The target was phosphohistidine phosphatase from Flavobacteriales.

Target sequence: MKRLVIIRHAKSSWEDNIDDLKRPISNQGYTDSQIMSGIFNNLDIKINAIFSSHSKRTLQTAEIFHNNLSYSSNINIVKSFDLYDFSGNIVDEFVKNINNKLDNVMIFTHNNSCNKLALGYGGISNLHVPTSGILIFEFDVSLWSDIIKGKCNYYFPKIFK

Starting binder sequence: SYEDNVDATADFLIDVAREEIREAGGDREKRRRLRQVIADARKIKDEVRRYRNGKITFREMKRRALRYLGQIERAAQAVGSEALLLWAKDFKDP

Modelled complex:
């Protein structure tokens, strides 16, 4: 069993002349992520590794979820430039190359990668994954390289507000 | 990259608009506006291609794409499509 948790970064602020990589999460994004990290903790899924895109907004979102884990001191957030991907293709490659000793992996990434993987991994057409949205895939495989489609559950902020 | 996000979002807009056309039945005005969404999304993809081929600058590609997005948002509002508005929003918060 391989379990993949994909989270779209929290709602972010736009300031004039700010680089996209440096855009921070907004106050609403912070609030949404606190709610959603609480929902995730109630699912009682023990995460083995956390990976994040190197953008500020994904790292800040990852920090919120990480800080709310009861075992946070045992896991670090690992940055990966490959997760700064809007096509879904590079994220898919990243997932298929995850160390097979890691069974439960959490990844923070961006809008269209989440949307495309909901289709590719979960068979869900045109699912709009909102900011702070959580996708959870379960694959009945032994190797990350063998994933095709799995069971997909998703949790979005509007439902829990 | 920015242009990859723009191109992917345009594909989703096309797919959503096609589905809404199939569901619109005999509402000719709604179908016409949804066909315009598809046309504008295809123009966005054309501008990305022109940029990738070196025919226009990044700034010009971004400006043209945002103009077409504005037209798509107005058409989505006119037909009452919450789905198209949600997808257009991804353009702005990748």
């Amino acid at each position: 069993m391989k379990r993949l948790v994909i989270i779209r970064h929290a709602k972010s602020s736009w300031e004039d002349n700010i680089d996209d990589l440096k855009r921070p999460i907004s106050n609403q994004g912070y609030t949404d992520s606190q709610i959603m990290s609480g929902i995730f903790n109630n699912l009682d899924i023990k995460i083995n590794a956390i990976f994040s895109s190197h953008s500020k907004r994904t790292l800040q979102t990852a920090e919120i979820f990480h800080n709310n884990l009861s075992y946070s001191s045992n896991i670090n957030i690992v940055k990966s430039f490959d997760l700064y991907d809007f096509s879904g293709n590079i994220v898919d490659e990243f997932v298929k190359n995850i160390n097979n000793k890691l069974d439960n992996v959490m990844i923070f990434t961006h809008n269209n990668s989440c949307n495309k993987l909901a289709l590719g991994y979960g068979g869900i057409s045109n699912l709009h994954v909102p900011t702070s949205g959580i996708l959870i895939f379960e694959f009945d495989v032994s190797l990350w390289s063998d994933i095709i489609k799995g069971k997909c559950n998703y949790y979005f902020p509007k439902i829990f507000k | 990259s920015y242009e990859d996000n723009v191109d992917a979002t345009a594909d989703f807009l096309i797919d959503v608009a096609r589905e809404e056309i199939r569901e619109a039945g005999g509402d000719r005005e709604k179908r016409r506006r949804l066909r315009q969404v598809i046309a504008d999304a295809r123009k966005i993809k054309d501008e990305v291609r022109r940029y990738r081929n070196g025919k226009i600058t990044f700034r010009e590609m971004k400006r043209r794409a945002l103009r077409y997005l504005g037209q798509i948002e107005r058409a989505a509002q006119a037909v009452g499509s919450e789905a198209l508005l949600l997808w257009a929003k991804d353009f702005k918060d990748p």

All structures here were modelled rather than measured, so read every effect on binding as a prediction.

Round 1 made N5A in the binder's first helix and L86P, D90K and D93L in its fourth. Computed binding went down sharply, and no reliable pose emerged. Binder N5 had hydrogen-bonded to target N111 and N112, while D90 and D93 had formed salt bridges with target R8 and R23. Losing these polar groups or putting proline in a helix could each have hurt.

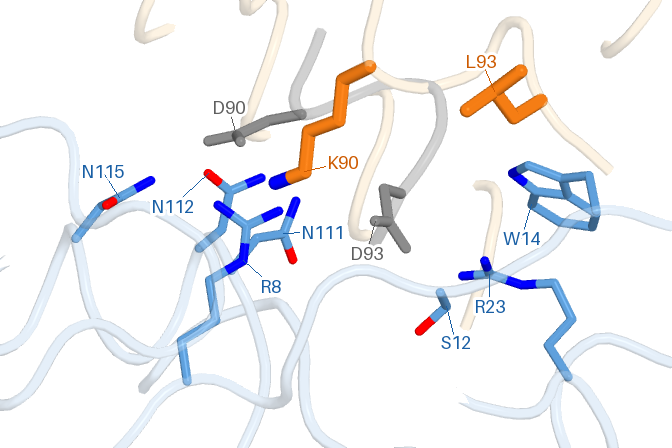
D90K and D93L laid onto the earlier pose near target R8 and R23, with old side chains gray, new ones orange and target residues blue. The close-ups each come from a single predicted structure, whose polar contacts are dashed; only those that persist from model to model count as bonds in the text.

Round 2 tried V16I, W87V and D90G on the starting design. Computed binding stayed about level, and the edits were dropped. Binder W87 had rested against target N115 and N126 through H128; in a shifted pose, valine met target N112 instead. Glycine gave up the bridge to target R8, and isoleucine left target N126. New packing of binder Y2 against target D20 and F86 may have compensated.

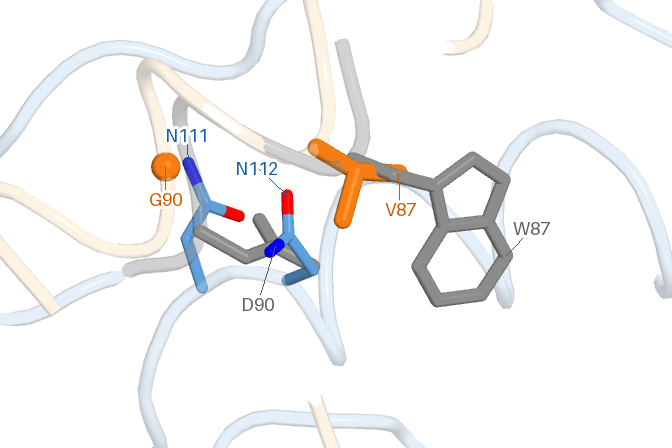
W87V and D90G near target N111 and N112, with the old binder laid onto the new pose.

Round 3 combined T9N, L86I, W87K and K92F, and the modelled interaction got much weaker. The original residues had hydrogen-bonded to target N112 and W14 and covered the target's H128 loop. The variant could not be placed with confidence, and no single edit could be blamed.

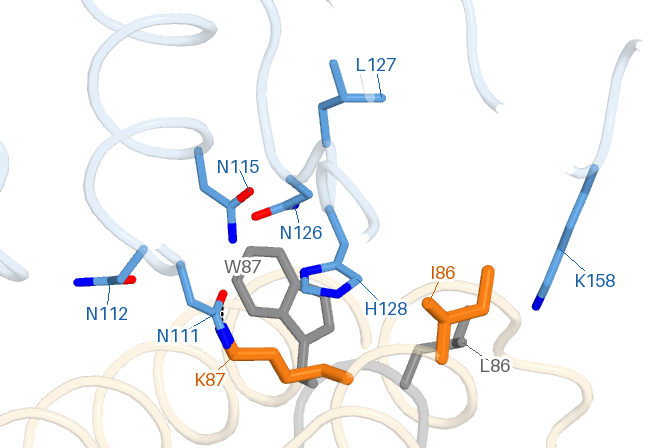
W87K and L86I near target N115, N126, L127 and H128.

Round 4 tested N5W alone, which was predicted to diminish binding. Asparagine had lain against target F86 while hydrogen-bonding to target N111 and N112. Tryptophan left the pose uncertain, suggesting that a large ring could not replace a compact amide that both donates and accepts hydrogen bonds.

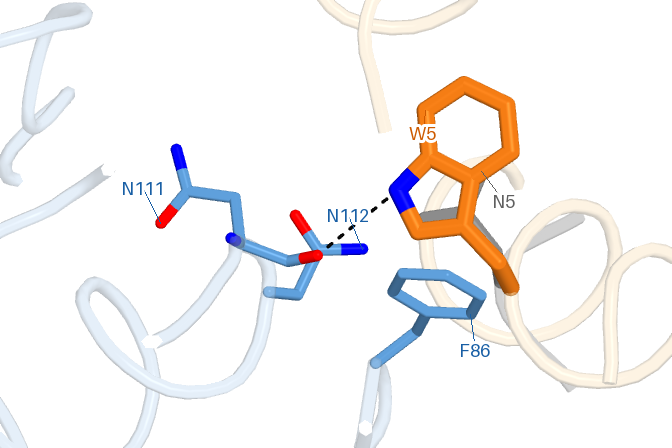
N5W beside target F86, N111 and N112.

Round 5 introduced L86M, D90S, D93E and P94I. The variant was about equal by the score, so the starting design stayed. As the pose shifted, binder S90 hydrogen-bonded to target N111 and N112, M86 spread onto target N115 and N126, and the I94 backbone bonded to target W14 and R23. Binder E93 took over the bridge to target R8, perhaps covering for the lost aspartate.

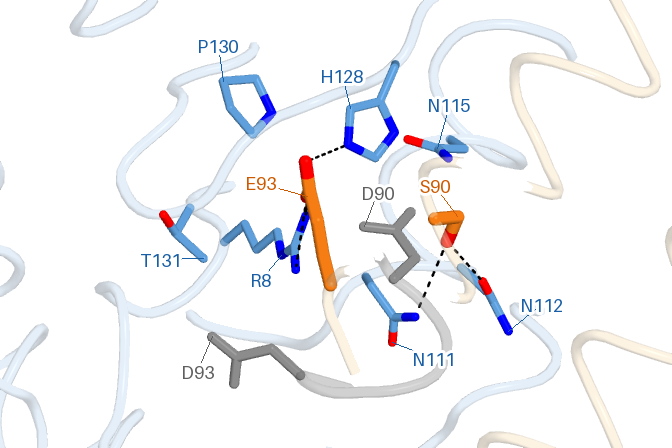
D90S and D93E near target R8, N111, N112 and H128.

Round 6 made T9S, Q71E and P94S, and computed binding went up, making this the best design so far. Binder S9 kept the hydrogen bond to target N112, while E71, in the third helix, had no lasting contact. The terminal residue traded backbone bonds with target H9, R57 and H110 for one with target W14. Binder Y2 also gained packing against that tryptophan, and binder E19 bonded to target N126. These gains may have outweighed losses such as binder D93's bridge to target R23.

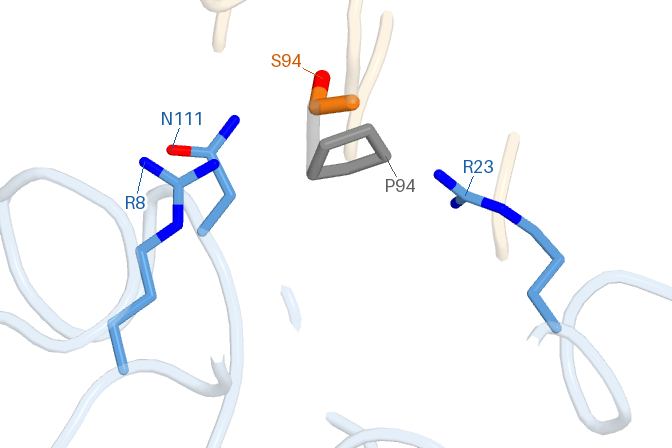
P94S near target R8, R23 and N111, with the old binder laid onto the new pose.

Round 7 added D4L, L86I and D90E to that design. The result was far inferior by the score and had no dependable pose. Binder D4 had only grazed target F86, L86 had leaned on target H128, and D90 had paired with target R8. Glutamate keeps the charge but reaches farther, which may have mattered, though the other edits could equally have been responsible.

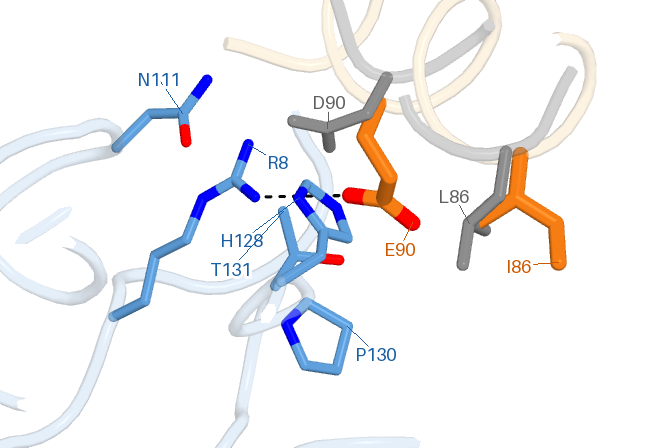
D90E and L86I near target R8, N111 and H128.

Round 8 put Y2F, D4P, A8Q and F12Y into the first helix. Together they were predicted to diminish binding greatly, and the binder's placement became uncertain. Binder A8 had sat against target N112, and F12 against target N112, N115 and K116. Larger, more polar replacements may have crowded this face, and proline may have distorted the helix.

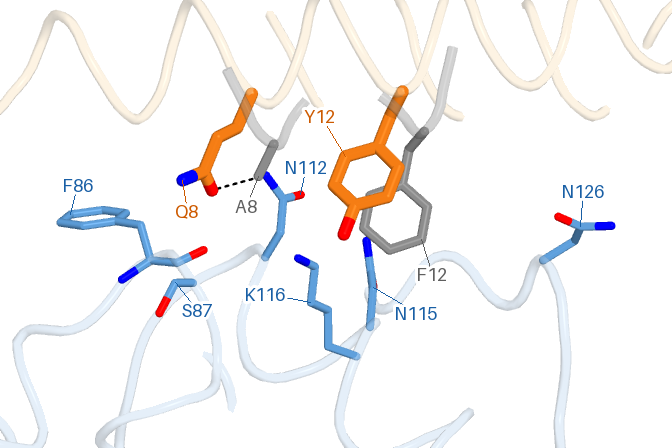
F12Y and A8Q near target F86, N112, N115 and K116.

Round 9 tested W87K by itself. The modelled interaction got stronger, and the edit was kept. Lysine surrendered most of tryptophan's broad packing but still lay against target H128, and it hydrogen-bonded to target N111 and N112. Its flexible chain and amino group probably suited those amides. Meanwhile, binder F12 picked up target N126 and L127, and binder S9 gained a bond to target N111. The same edit had appeared in round 3, a reminder that a group's outcome need not describe each member.

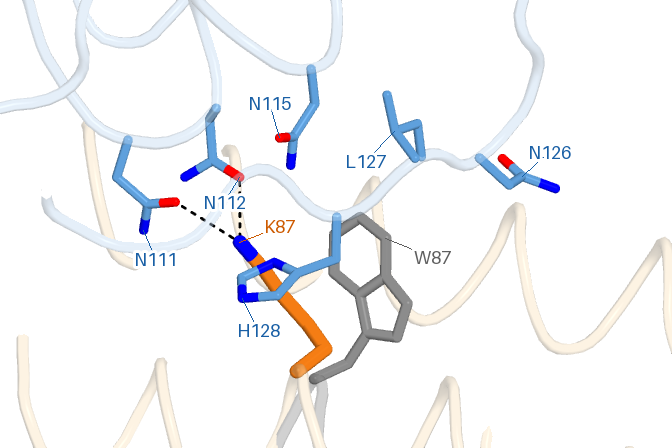
W87K among target N111, N112, N126, L127 and H128.

In round 10, the edit was K89E in the fourth helix, and computed binding went down steeply. Binder K89 had made no persistent contact, and the variant had no trustworthy pose. The edit reversed a charge, but the contacts did not explain the loss.

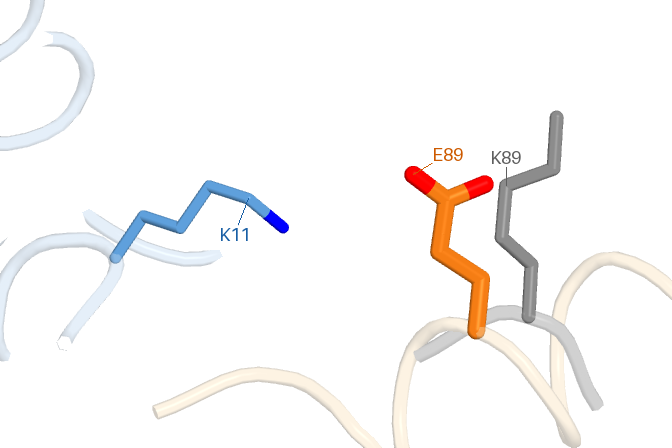
K89E near target K11.

Round 11 tried F12T, V16S and D93M, and the modelled interaction became far weaker, with no settled pose. Binder F12 had covered target N115 and N126 through H128, with V16 also against target N126. Small polar replacements probably removed useful packing. Binder D93 had only brushed target K11 and R23, although its replacement could have contributed.

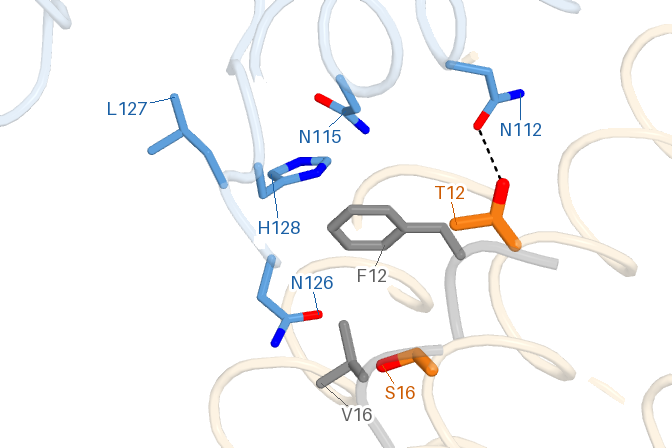
F12T and V16S near target N115, N126, L127 and H128.

Round 12 combined R59L, A83V, L86A and K89E. The set was predicted to boost binding and gave the new best design so far. Binder V83 gained a faint contact with target N126, while A86, like the leucine before it, skimmed target H128. Binder positions 59 and 89 stayed out of steady contact, and E19 lost its bond to target N126. These contacts explained neither the gain nor why K89E was now tolerated.

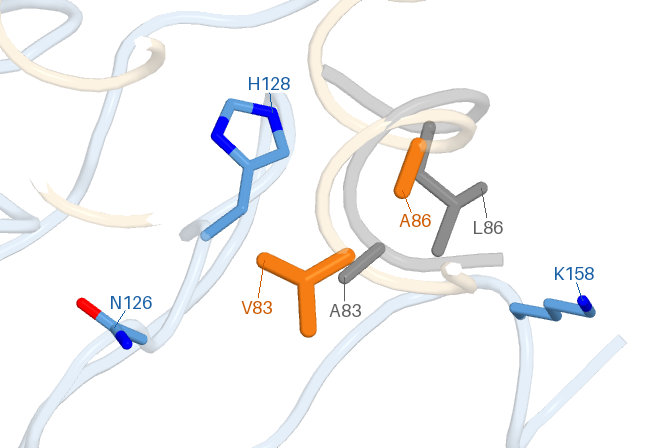
L86A and A83V near target N126, H128 and K158.

Round 13 applied Y2K, N5I, E19R and D90L to the updated design. Computed binding went far down, and no convincing pose remained. Hydrocarbon side chains could not reproduce binder N5's amide bonds to target N111 and N112, or D90's bridge to target R8. Either loss was a plausible cause, as was removing the binder Y2 ring from target W14.

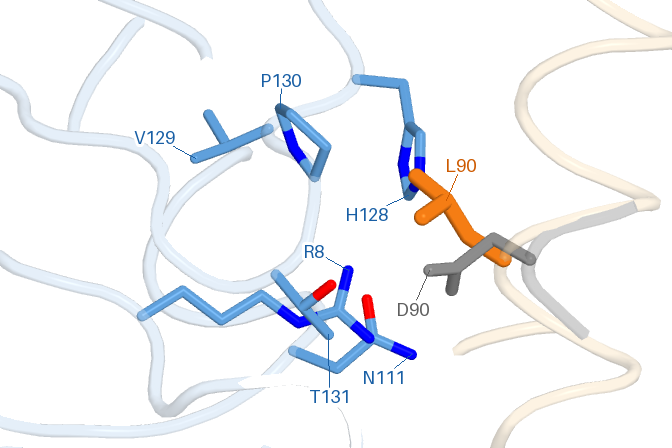
D90L laid onto the earlier pose near target R8, N111 and H128.

Round 14 made S9T, A86D and K87Y, which proved greatly inferior by the score. Binder T9 and Y87 both still hydrogen-bonded to target N112, but neither kept its predecessor's bond to target N111. Binder D86 remained peripheral, and D93 lost a salt bridge with target K11. The thinner polar network may have accounted for the drop.

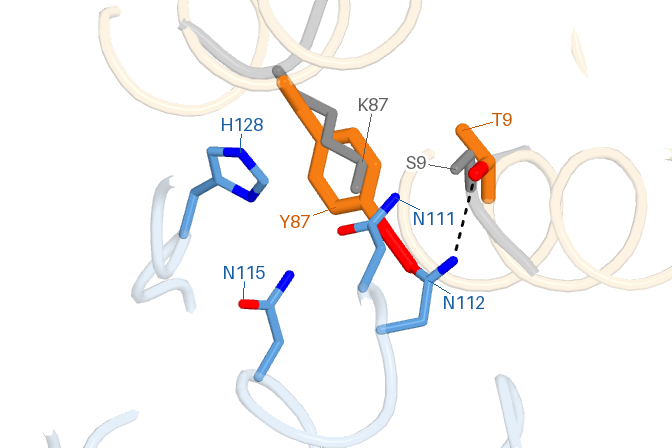
K87Y and S9T near target N111, N112 and H128.

Round 15 introduced D4W, N5W, K87S and D93Y, and the modelled interaction weakened greatly. Binder W4 gained packing against target D85, F86 and I90, and W5 still rested on target F86 and N111. However, binder positions 5 and 87 lost their hydrogen bonds to target N111 and N112, and tyrosine could not bridge to target K11. Extra aromatic surface apparently did not make up for these polar contacts.

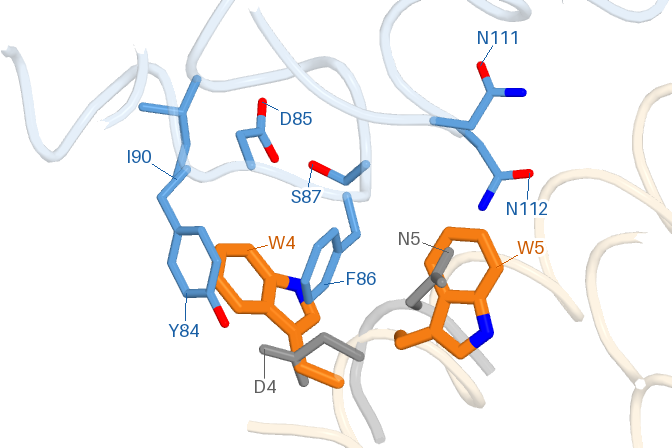
N5W and D4W near target D85, F86, I90, N111 and N112.

Round 16 tested K62Y in the third helix, and computed binding went down. Lysine had lightly touched target W14, whereas tyrosine found no steady partner. Elsewhere, binder S9 lost its bond to target N111 and binder S94 its bond to target R8, so the effect may have been indirect.

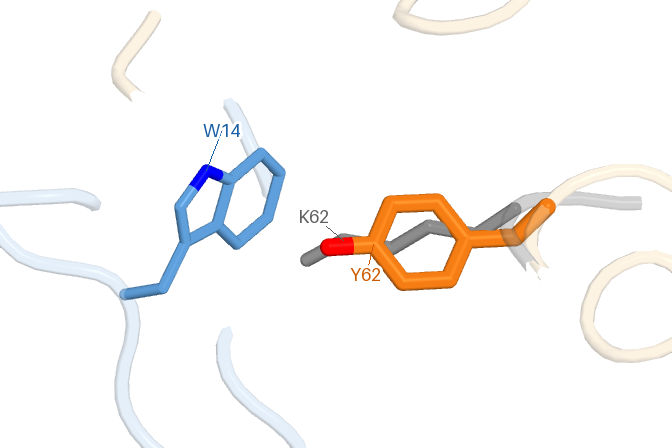
K62Y near target W14.

Round 17 tried N5L, V16I and K62N, which were predicted to diminish binding markedly. Leucine retained packing against target F86 but lost the bonds to target N111 and N112, and isoleucine left target N126. The pose shifted, bringing binder N62 onto target W14, F58 onto target D20 and L59 onto target N17 and I18. That new packing seemed a poor exchange for the first helix's hydrogen bonds.

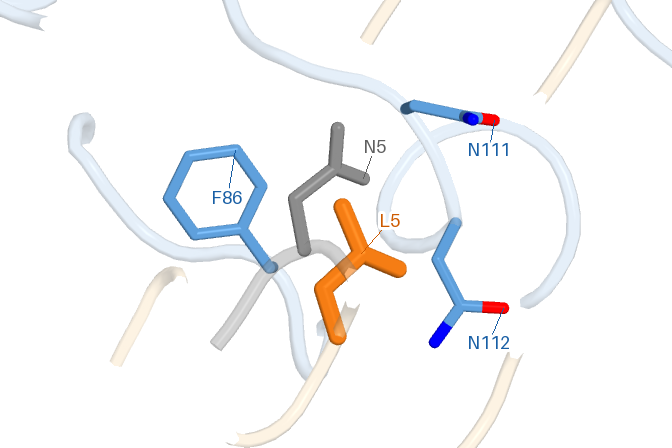
N5L beside target F86, N111 and N112.

The best design overall came from round 12 and carried T9S, R59L, Q71E, A83V, L86A, W87K, K89E and P94S. It was far superior to the start by the score, and its interface was modelled with confidence.

Final binder sequence: SYEDNVDASADFLIDVAREEIREAGGDREKRRRLRQVIADARKIKDEVRRYRNGKITFLEMKRRALRYLGEIERAAQAVGSEVLLAKAEDFKDS

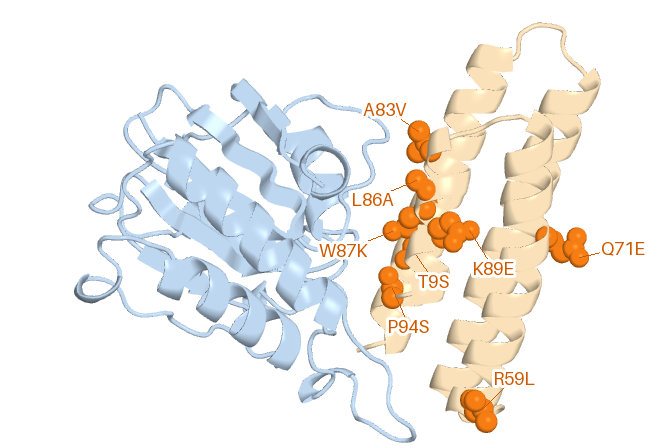
The final complex, with the target pale blue, the binder pale orange and side chains that differ from the start as orange spheres.

The predictions favored a binder that hydrogen-bonded to both target N111 and N112, using a compact amide at position 5, a small hydroxyl at 9 and lysine at 87. Around this polar center, the preferred design fitted a small A8 against target F86 and N112, an aromatic Y2 against target W14, and hydrophobic F12 and V16 along the target's N126 loop. Acidic residues at binder positions 90 and 93 paired with target R8 and K11. Most of these preferences were inferred from grouped edits, and only W87K was isolated as a gain.

The predictions disfavored every variant that replaced binder N5, as well as those that put proline in a helix, shrank F12 and V16 to polar residues, or traded central hydrogen bonds for bulk. Glycine or serine at binder position 90 was tolerated alongside other edits and a shifted pose, whereas variants with larger residues there fared poorly. Even positions without steady contacts deserved testing in context, since K89E lowered computed binding alone yet belonged to the best design.